The target is a winged helix DNA-binding protein. The site is a largely acidic surface where a loop meets neighboring helices and strands, and the binder is an antibody Fv.

Target sequence: MGQRDETTGFQRDILCVLCGLEDPKGMEIQSELEEYYGSDVLHARVYQNLDSLVERGLVEKGERDSRTNYYRITDAGREAIEDVVAWKRTYTEDLEADPV

Starting design: VH: EVQLVESGGGLVQPGGSLRLSCAASGFSIRVNVMNWVRQAPGKGLEWVGEIYLSGNTITTHYAESVKGRFTISRDDSKNSLYLQMNSLKTEDTAVYYCARARRISLLKPGKTGGMNPWGQGTTVTVSS VL: DIVMTQTPLSLSVTPGQPASISCKSSQSLLDSDGDTYLNWVLQKPGQSPQRLIYEASIRSSGVPDRFSGSGSGTDFTLKISRVEAEDVGVYYCMQNLNLPTFGQGTKLEIK

Computed backbone of the complex, before any changes:
């Protein structure tokens, strides 16, 4: 472990997707991100970052069958993304208040 | 803590109406498939219906036994699920559970990992 | 509707012994996405149902590893390697490939 660990924006997007889904496969996570970004996302980028999140204890990896894995956010991962969302909300709460 | 709490059960005469509520806490119903499942006294489990958001469109499906009589709705601002039961019959007597089904993908509407968790249930008795 | 058939409907087991419950579906539960939409649910006496197994073999969080699910296509099995007193209840298989349907249930009792 490093002295201080921080998640990248891409990793936070992965954690966000995992909060809303039941044990998705890596390809399902990739597809959700591609839909949101409106552009292709490399397979290698998705799996490299999933492996990093697993090593850091924010995501756990399980076996669906002999050829595929599923991914699941941990309690630590949920706490991390909840903190990020709460922090961003403090800056964006006035977006709903604008008269239209 | 993820919880589901049903309410609104009671005694009603055949042909009557009843509205059940399910309050969710610890998660948002918005991105989940929400289900109603019932269990008649001494019997097994019977799925009643589901509701979920597909894009911006609310999608519902019902068991044939309740289609046309029961309506599922939700209120995302209250994080609550509802079951409106009309034209009630004695065979509708059951404990009614709400249950969350988390999606496998938002791009695959209605595909889930099954129901978890389930609420405590609320009892509906249809009797003259 | 996909019909789910469980056998046996009742099972009486000595503590510490294994148990096995079979579930057959009227059509394959394998979808084109490669996933199998078969679940096992336990309802303990006086309690609401709880999910044990989903996707035929994936154990829900907190479910002991003495529970295992297997099978494919139309034939599925739930195994309990060593039955304990708290395992008493009714076990249901359930499919969610289409509109969900349940098996009849298997009541597990302790001898």
């Amino acid at each position: 472990m490093g002295q201080r660990d921080e998640t990248t924006g891409f990793q936070r997007d992965i954690l966000c997707v995992l909060c809303g889904l039941e044990d998705p496969k890596g390809m399902e996570i990739q597809s959700e991100l591609e839909e949101y970004y409106g552009s292709d996302v490399l397979h290698a980028r998705v799996y490299q970052n999933l492996d990093s999140l697993v090593e850091r204890g924010l995501v756990e990896k399980g076996e669906r069958d002999s050829r595929t894995n599923y991914y699941r956010i941990t309690d630590a991962g949920r706490e991390a993304i909840e903190d990020v969302v709460a922090w961003k909300r403090t800056y964006t709460e006035d977006l709903e208040a604008d008269p239209v | 803590e993820v919880q589901l709490v049903e309410s609104g059960g009671g005694l009603v005469q055949p042909g009557g109406s009843l509205r059940l509520s399910c309050a969710a806490s610890g998660f948002s119903i918005r991105v989940n498939v929400m289900n109603w499942v019932r269990q008649a006294p001494g019997k097994g489990l019977e799925w009643v219906g589901e509701i979920y958001l597909s894009g911006n469109t609310i999608t519902t499906h019902y068991a044939e036994s309740v289609k046309g009589r029961f309506t599922i709705s939700r209120d995302d601002s209250k994080n609550s699920l509802y079951l409106q039961m009309n034209s009630l019959k004695t065979e509708d007597t059951a404990v009614y559970y709400c249950a969350r089904a988390r999606r496998i993908s938002l791009l695959k509407p209605g595909k889930t990992g099954g129901m978890n968790p389930w609420g405590q249930g609320t009892t509906v008795t249809v009797s003259s | 509707d996909i019909v789910m058939t469980q056998t046996p409907l009742s099972l009486s087991v000595t503590p510490g012994q294994p148990a096995s419950i079979s579930c057959k579906s009227s059509q394959s539960l394998l979808d084109s996405d490669g996933d199998t939409y078969l679940n096992w649910v336990l309802q303990k006496p006086g309690q609401s149902p709880q999910r044990l197994i989903y996707e035929a073999s994936i154990r829900s969080s907190g479910v002991p590893d003495r529970f295992s699910g297997s099978g494919s296509g139309t034939d599925f099995t739930l195994k309990i390697s060593r039955v304990e007193a708290e395992d008493v209840g009714v076990y249901y298989c359930m499919q969610n490939l289409n509109l969900p349907t349940f098996g009849q249930g298997t009541k597990l009792e302790i001898k």

Heavy CDR-H3 meets the target loop around Leu21 and Glu22 and the helix from Glu28 to Glu35. The light chain reaches the same loop and the target's strand residues Arg64, Tyr70 and Arg72. Antibody residues are marked heavy or light and numbered sequentially along each chain. Every structure here is predicted, and every outcome is computed from those models rather than measured.

## Mutant 1

What do heavy L106I and L107Q, in CDR-H3, do to the starting design?

Prediction: The mutant ranks worse, so the start remains the baseline. Heavy Leu106 rests against target Leu21, and heavy Leu107 against target Ser31 and Glu35. Altered branching or added polarity could disturb that fit, but the mutant cannot be placed reliably.

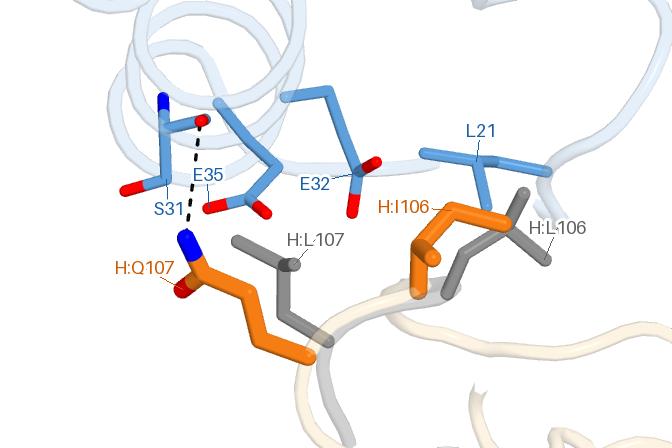
Heavy L106I and L107Q near target Leu21, Ser31, Glu32 and Glu35, with old side chains gray, new ones orange and target residues blue. These views use one predicted model apiece and draw its polar contacts as dashes; a bond that most other predictions lack is treated as absent in the text.

## Mutant 2

How does heavy S105G, in the same loop, fare?

Prediction: It ranks far worse. Heavy Ser105 hydrogen-bonds to target Glu32. Glycine lacks the hydroxyl and may loosen the loop; no dependable binding mode emerges.

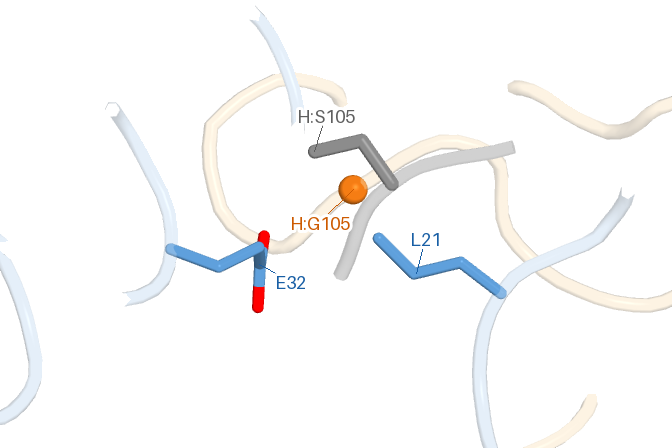
Heavy S105G beside target Leu21 and Glu32.

## Mutant 3

What follows from heavy L106V alone?

Prediction: Predicted affinity is lower, and the docking is uncertain. Valine is shorter than leucine and branches nearer the backbone, so it may reach target Leu21 less well.

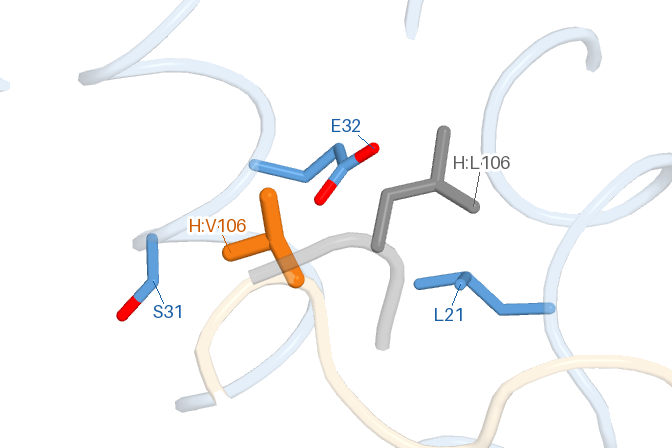
Heavy L106V with target Leu21, Ser31 and Glu32.

## Mutant 4

What happens with heavy R103T and K108S in CDR-H3?

Prediction: The pair comes out far behind in the prediction. Heavy Arg103 hydrogen-bonds to target Glu22 backbone to backbone, while heavy Lys108 forms a salt bridge with target Glu28. Serine cannot supply that charge, but without a trustworthy model either replacement could be responsible.

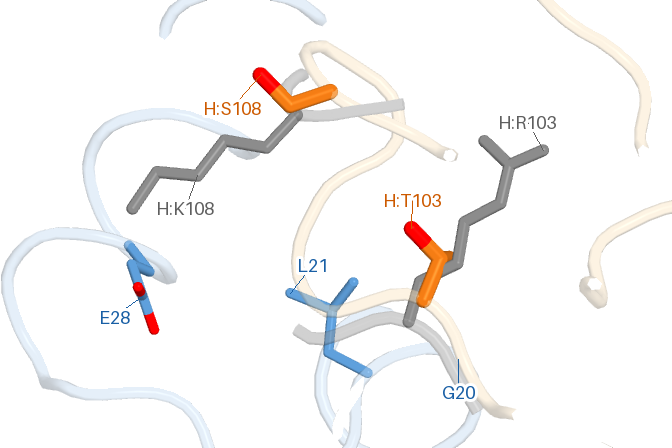
Heavy R103T and K108S near target Gly20, Leu21 and Glu28.

## Mutant 5

How do heavy R30L in CDR-H1 and heavy R102K in CDR-H3 compare with the baseline?

Prediction: The mutant ranks better and becomes the baseline. Heavy Arg30 has no steady partner, whereas leucine lies against the target's C-terminal Val100. Heavy Arg102 hydrogen-bonds to the backbone of target Leu18, Cys19 and Leu21. Lysine keeps the Cys19 bond and the packing against target Glu22, and is no longer close to target Arg78. New hydrophobic contact or reduced repulsion could explain the gain.

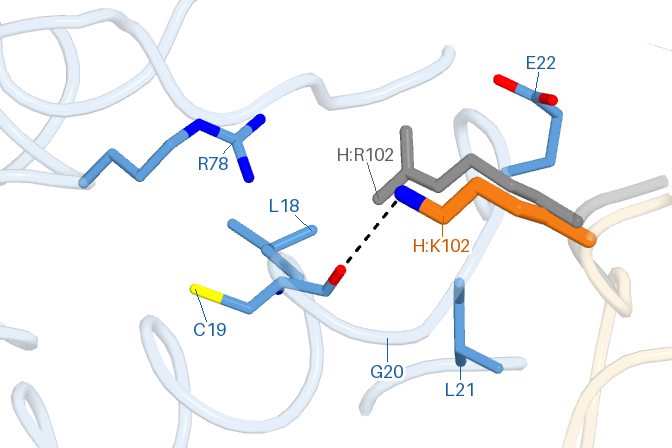
Heavy R102K beside target Leu18 through Glu22 and Arg78.

## Mutant 6

What if heavy S105F is paired with light D33E in CDR-L1?

Prediction: Predicted affinity is much lower. Bulky phenylalanine cannot make serine's hydrogen bond to target Glu32. Light Asp33 bonds to target Lys25 through its own backbone, which glutamate could also do, but the new arrangement is unresolved and the two effects cannot be separated.

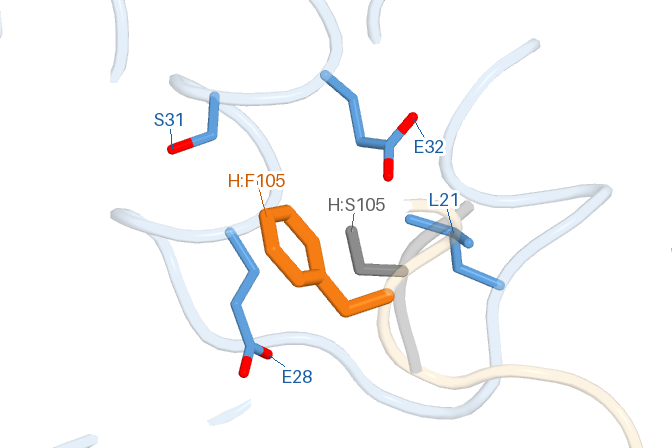
Heavy S105F among target Leu21, Glu28, Ser31 and Glu32.

## Mutant 7

Where does heavy A101I, early in CDR-H3, rank?

Prediction: It ranks far worse, with no convincing pose. Heavy Ala101 has no lasting target contact, so the contacts do not explain this. A larger side chain might distort the loop's base.

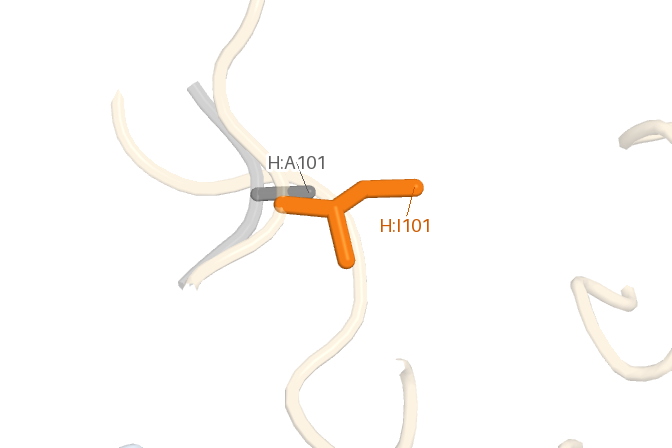
Heavy A101I laid onto the baseline pose, with no target residue near enough to draw.

## Mutant 8

What is the effect of heavy K102R with heavy G113R, both in CDR-H3?

Prediction: Together they are predicted to stabilize the complex, and both are carried forward. Heavy Arg102 regains its bond to the target Leu21 backbone, though it again sits near target Arg78. Heavy Gly113 only grazes target Glu22; arginine packs against it and hydrogen-bonds to the backbone of target Glu22 and Asp23. Elsewhere, heavy Ser105 gains contact with target Glu28, and light Tyr54 loses its packing with target Glu22. Positively charged hydrogen-bond donors plausibly suit this acidic loop, although neither replacement can be credited alone.

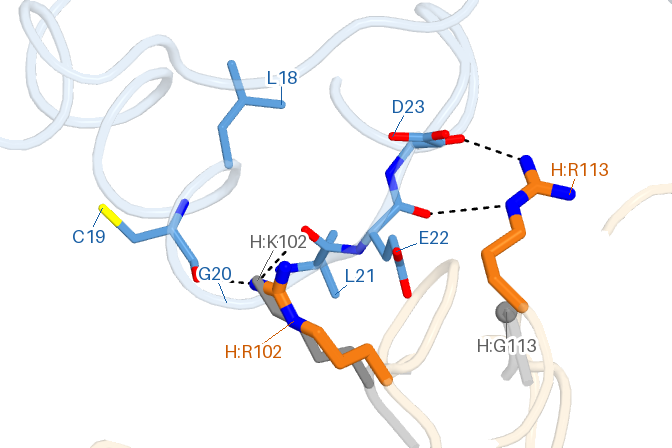
Heavy K102R and G113R along target Leu18 through Asp23.

## Mutant 9

How does the complex respond to light I58P in CDR-L2?

Prediction: The replacement is predicted to destabilize it strongly. Light Ile58 leans on target Tyr70. Proline may sacrifice that packing or bend the backbone; the model is too uncertain to tell.

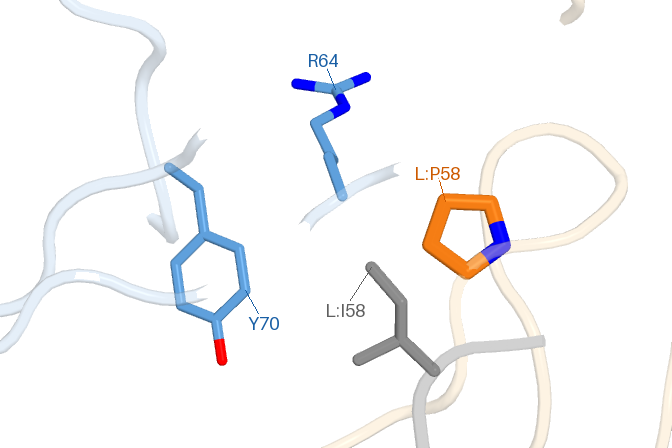
Light I58P near target Arg64 and Tyr70.

## Mutant 10

What comes of heavy K108T and G110R in CDR-H3?

Prediction: This mutant ranks far worse. Threonine loses lysine's salt bridge and packing with target Glu28, and heavy Ser105 also loses touch with that glutamate. Heavy Arg110 finds no steady partner, suggesting that a nearby positive charge cannot stand in for a well-placed one.

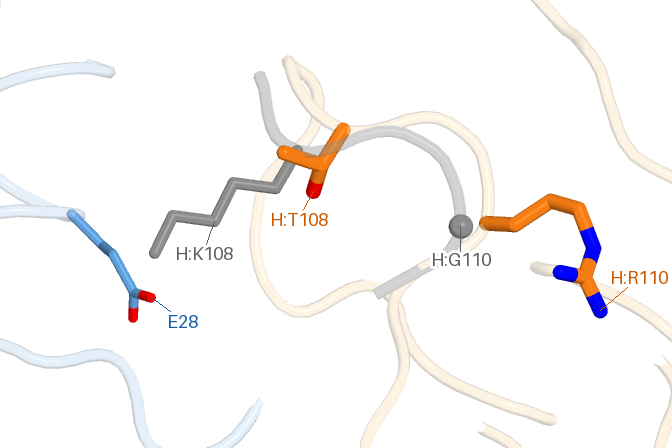
Heavy K108T and G110R with target Glu28.

## Mutant 11

What does heavy R113Y do?

Prediction: It comes out far behind in the prediction, without a settled pose. Tyrosine lacks arginine's charge and flexible reach, and probably cannot reproduce its bonds to the backbone of target Glu22 and Asp23.

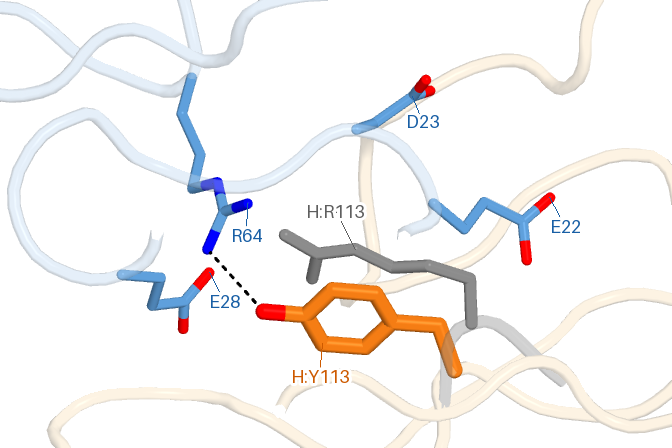
Heavy R113Y among target Glu22, Asp23, Glu28 and Arg64.

## Mutant 12

How does heavy V31I in CDR-H1 fare?

Prediction: Predicted affinity is higher, and the replacement joins the baseline. Valine merely brushes target Gly20, while isoleucine sits against it. The extra carbon likely fills space beside a residue that has no side chain.

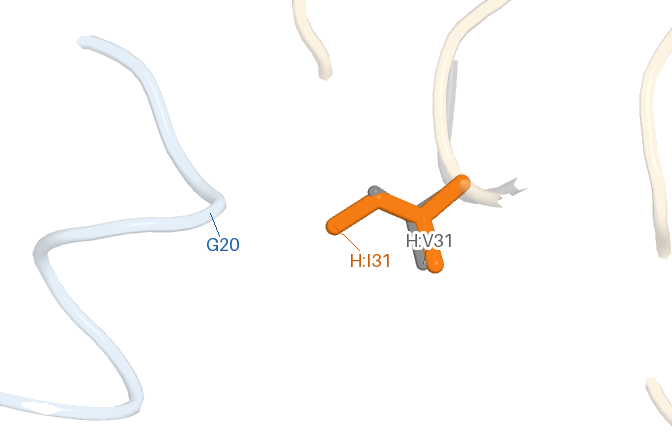
Heavy V31I beside target Gly20.

## Mutant 13

What happens with heavy L106R?

Prediction: It ranks far worse. Arginine keeps the backbone hydrogen bond to target Glu32 and packs there, but leaves target Leu21. Heavy Arg113 gains a salt bridge to target Glu28, yet heavy Ile31 and Leu107 lose their packing with target Gly20 and Glu32, respectively, and heavy Arg103 loses its backbone bond to target Glu22. Taken with the valine and isoleucine mutants, this suggests that both leucine's shape and its hydrophobicity matter.

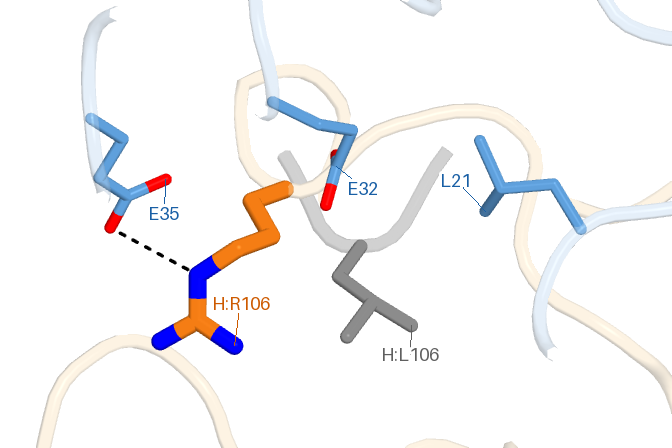
Heavy L106R near target Leu21, Glu32 and Glu35.

## Mutant 14

Where do light D35H in CDR-L1 and light Y54F in the framework place the design?

Prediction: It comes out far behind in the prediction. Light Asp35 forms salt bridges with target Lys25 and Arg64, and light Tyr54 hydrogen-bonds to target Asp23 and Arg72. Losing the negative charge, the hydroxyl or both may be responsible; the new contacts are unclear.

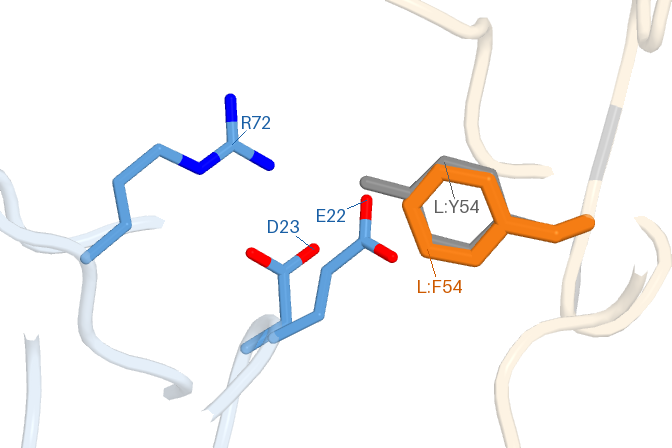
Light Y54F laid onto the baseline pose near target Glu22, Asp23 and Arg72.

## Mutant 15

What about heavy R102N with heavy K108Y?

Prediction: These are predicted to destabilize the complex greatly. Asparagine may be too short to reach the backbone of target Cys19 and Leu21, and tyrosine cannot form the salt bridge to target Glu28. No reliable structure distinguishes these explanations.

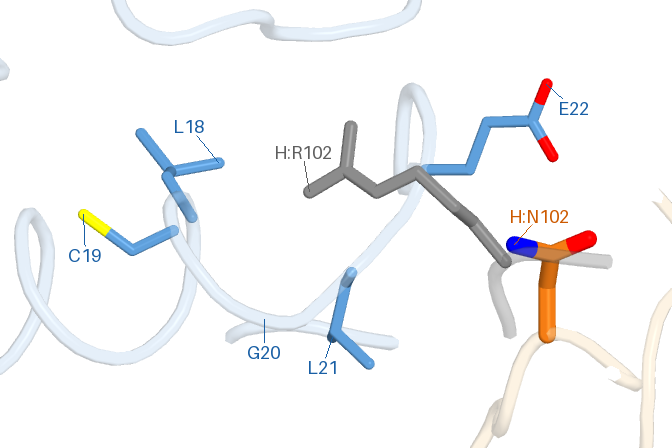
Heavy R102N beside target Leu18 through Glu22.

## Mutant 16

How do heavy I31Y and R102I compare with the baseline?

Prediction: The pair ranks far worse, and its placement is doubtful. Tyrosine may crowd target Gly20, while isoleucine's side chain cannot hydrogen-bond to the target backbone as heavy Arg102 does.

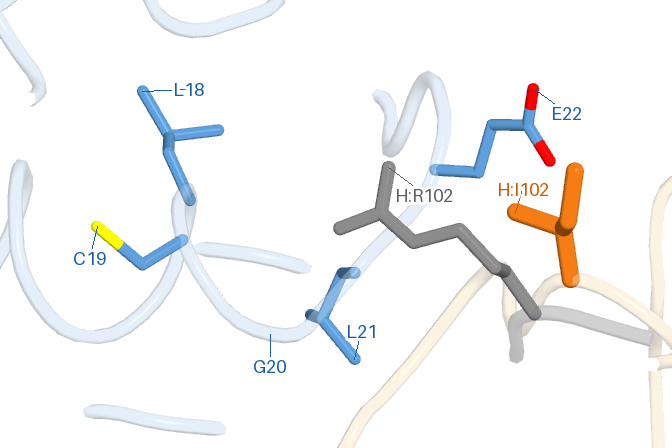
Heavy R102I laid onto the baseline pose beside target Leu18 through Glu22.

## What this target wants

Mutant 12 is the overall best. It carries heavy R30L, V31I and G113R, ranks far better than the start, and has a confidently predicted interface.

Final design: VH: EVQLVESGGGLVQPGGSLRLSCAASGFSILINVMNWVRQAPGKGLEWVGEIYLSGNTITTHYAESVKGRFTISRDDSKNSLYLQMNSLKTEDTAVYYCARARRISLLKPGKTRGMNPWGQGTTVTVSS VL: DIVMTQTPLSLSVTPGQPASISCKSSQSLLDSDGDTYLNWVLQKPGQSPQRLIYEASIRSSGVPDRFSGSGSGTDFTLKISRVEAEDVGVYYCMQNLNLPTFGQGTKLEIK

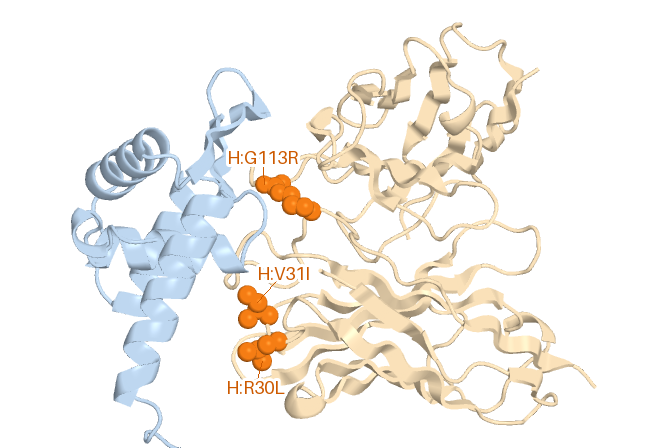
The final complex, with the target pale blue, the binder pale orange and side chains that differ from the start as orange spheres.

The predictions favor a CDR-H3 with long, positive side chains in specific places: heavy Arg102 and Arg113 bonding to the target backbone between Cys19 and Asp23, and heavy Lys108 pairing with target Glu28. Lysine at heavy 102 also appears in an improved mutant. Heavy Ser105 supplies a small hydroxyl for target Glu32. Aliphatic side chains provide packing, with heavy Leu106 on target Leu21, heavy Leu107 along the helix and heavy Ile31 on target Gly20.

In the favored light chain, Asp35 and Glu55 meet the target's basic patch at Lys25 and Arg64. Light Arg51 pairs with target Glu22, light Tyr54 bonds to target Asp23 and Arg72, and light Ile58 covers target Tyr70.

The predictions disfavor isoleucine at heavy 101, glycine at heavy 105, valine or arginine at heavy 106, tyrosine at heavy 113 and proline at light 58. Removing the charge at heavy 102, heavy 108 or light 35 also looks costly, though that evidence comes only from paired replacements.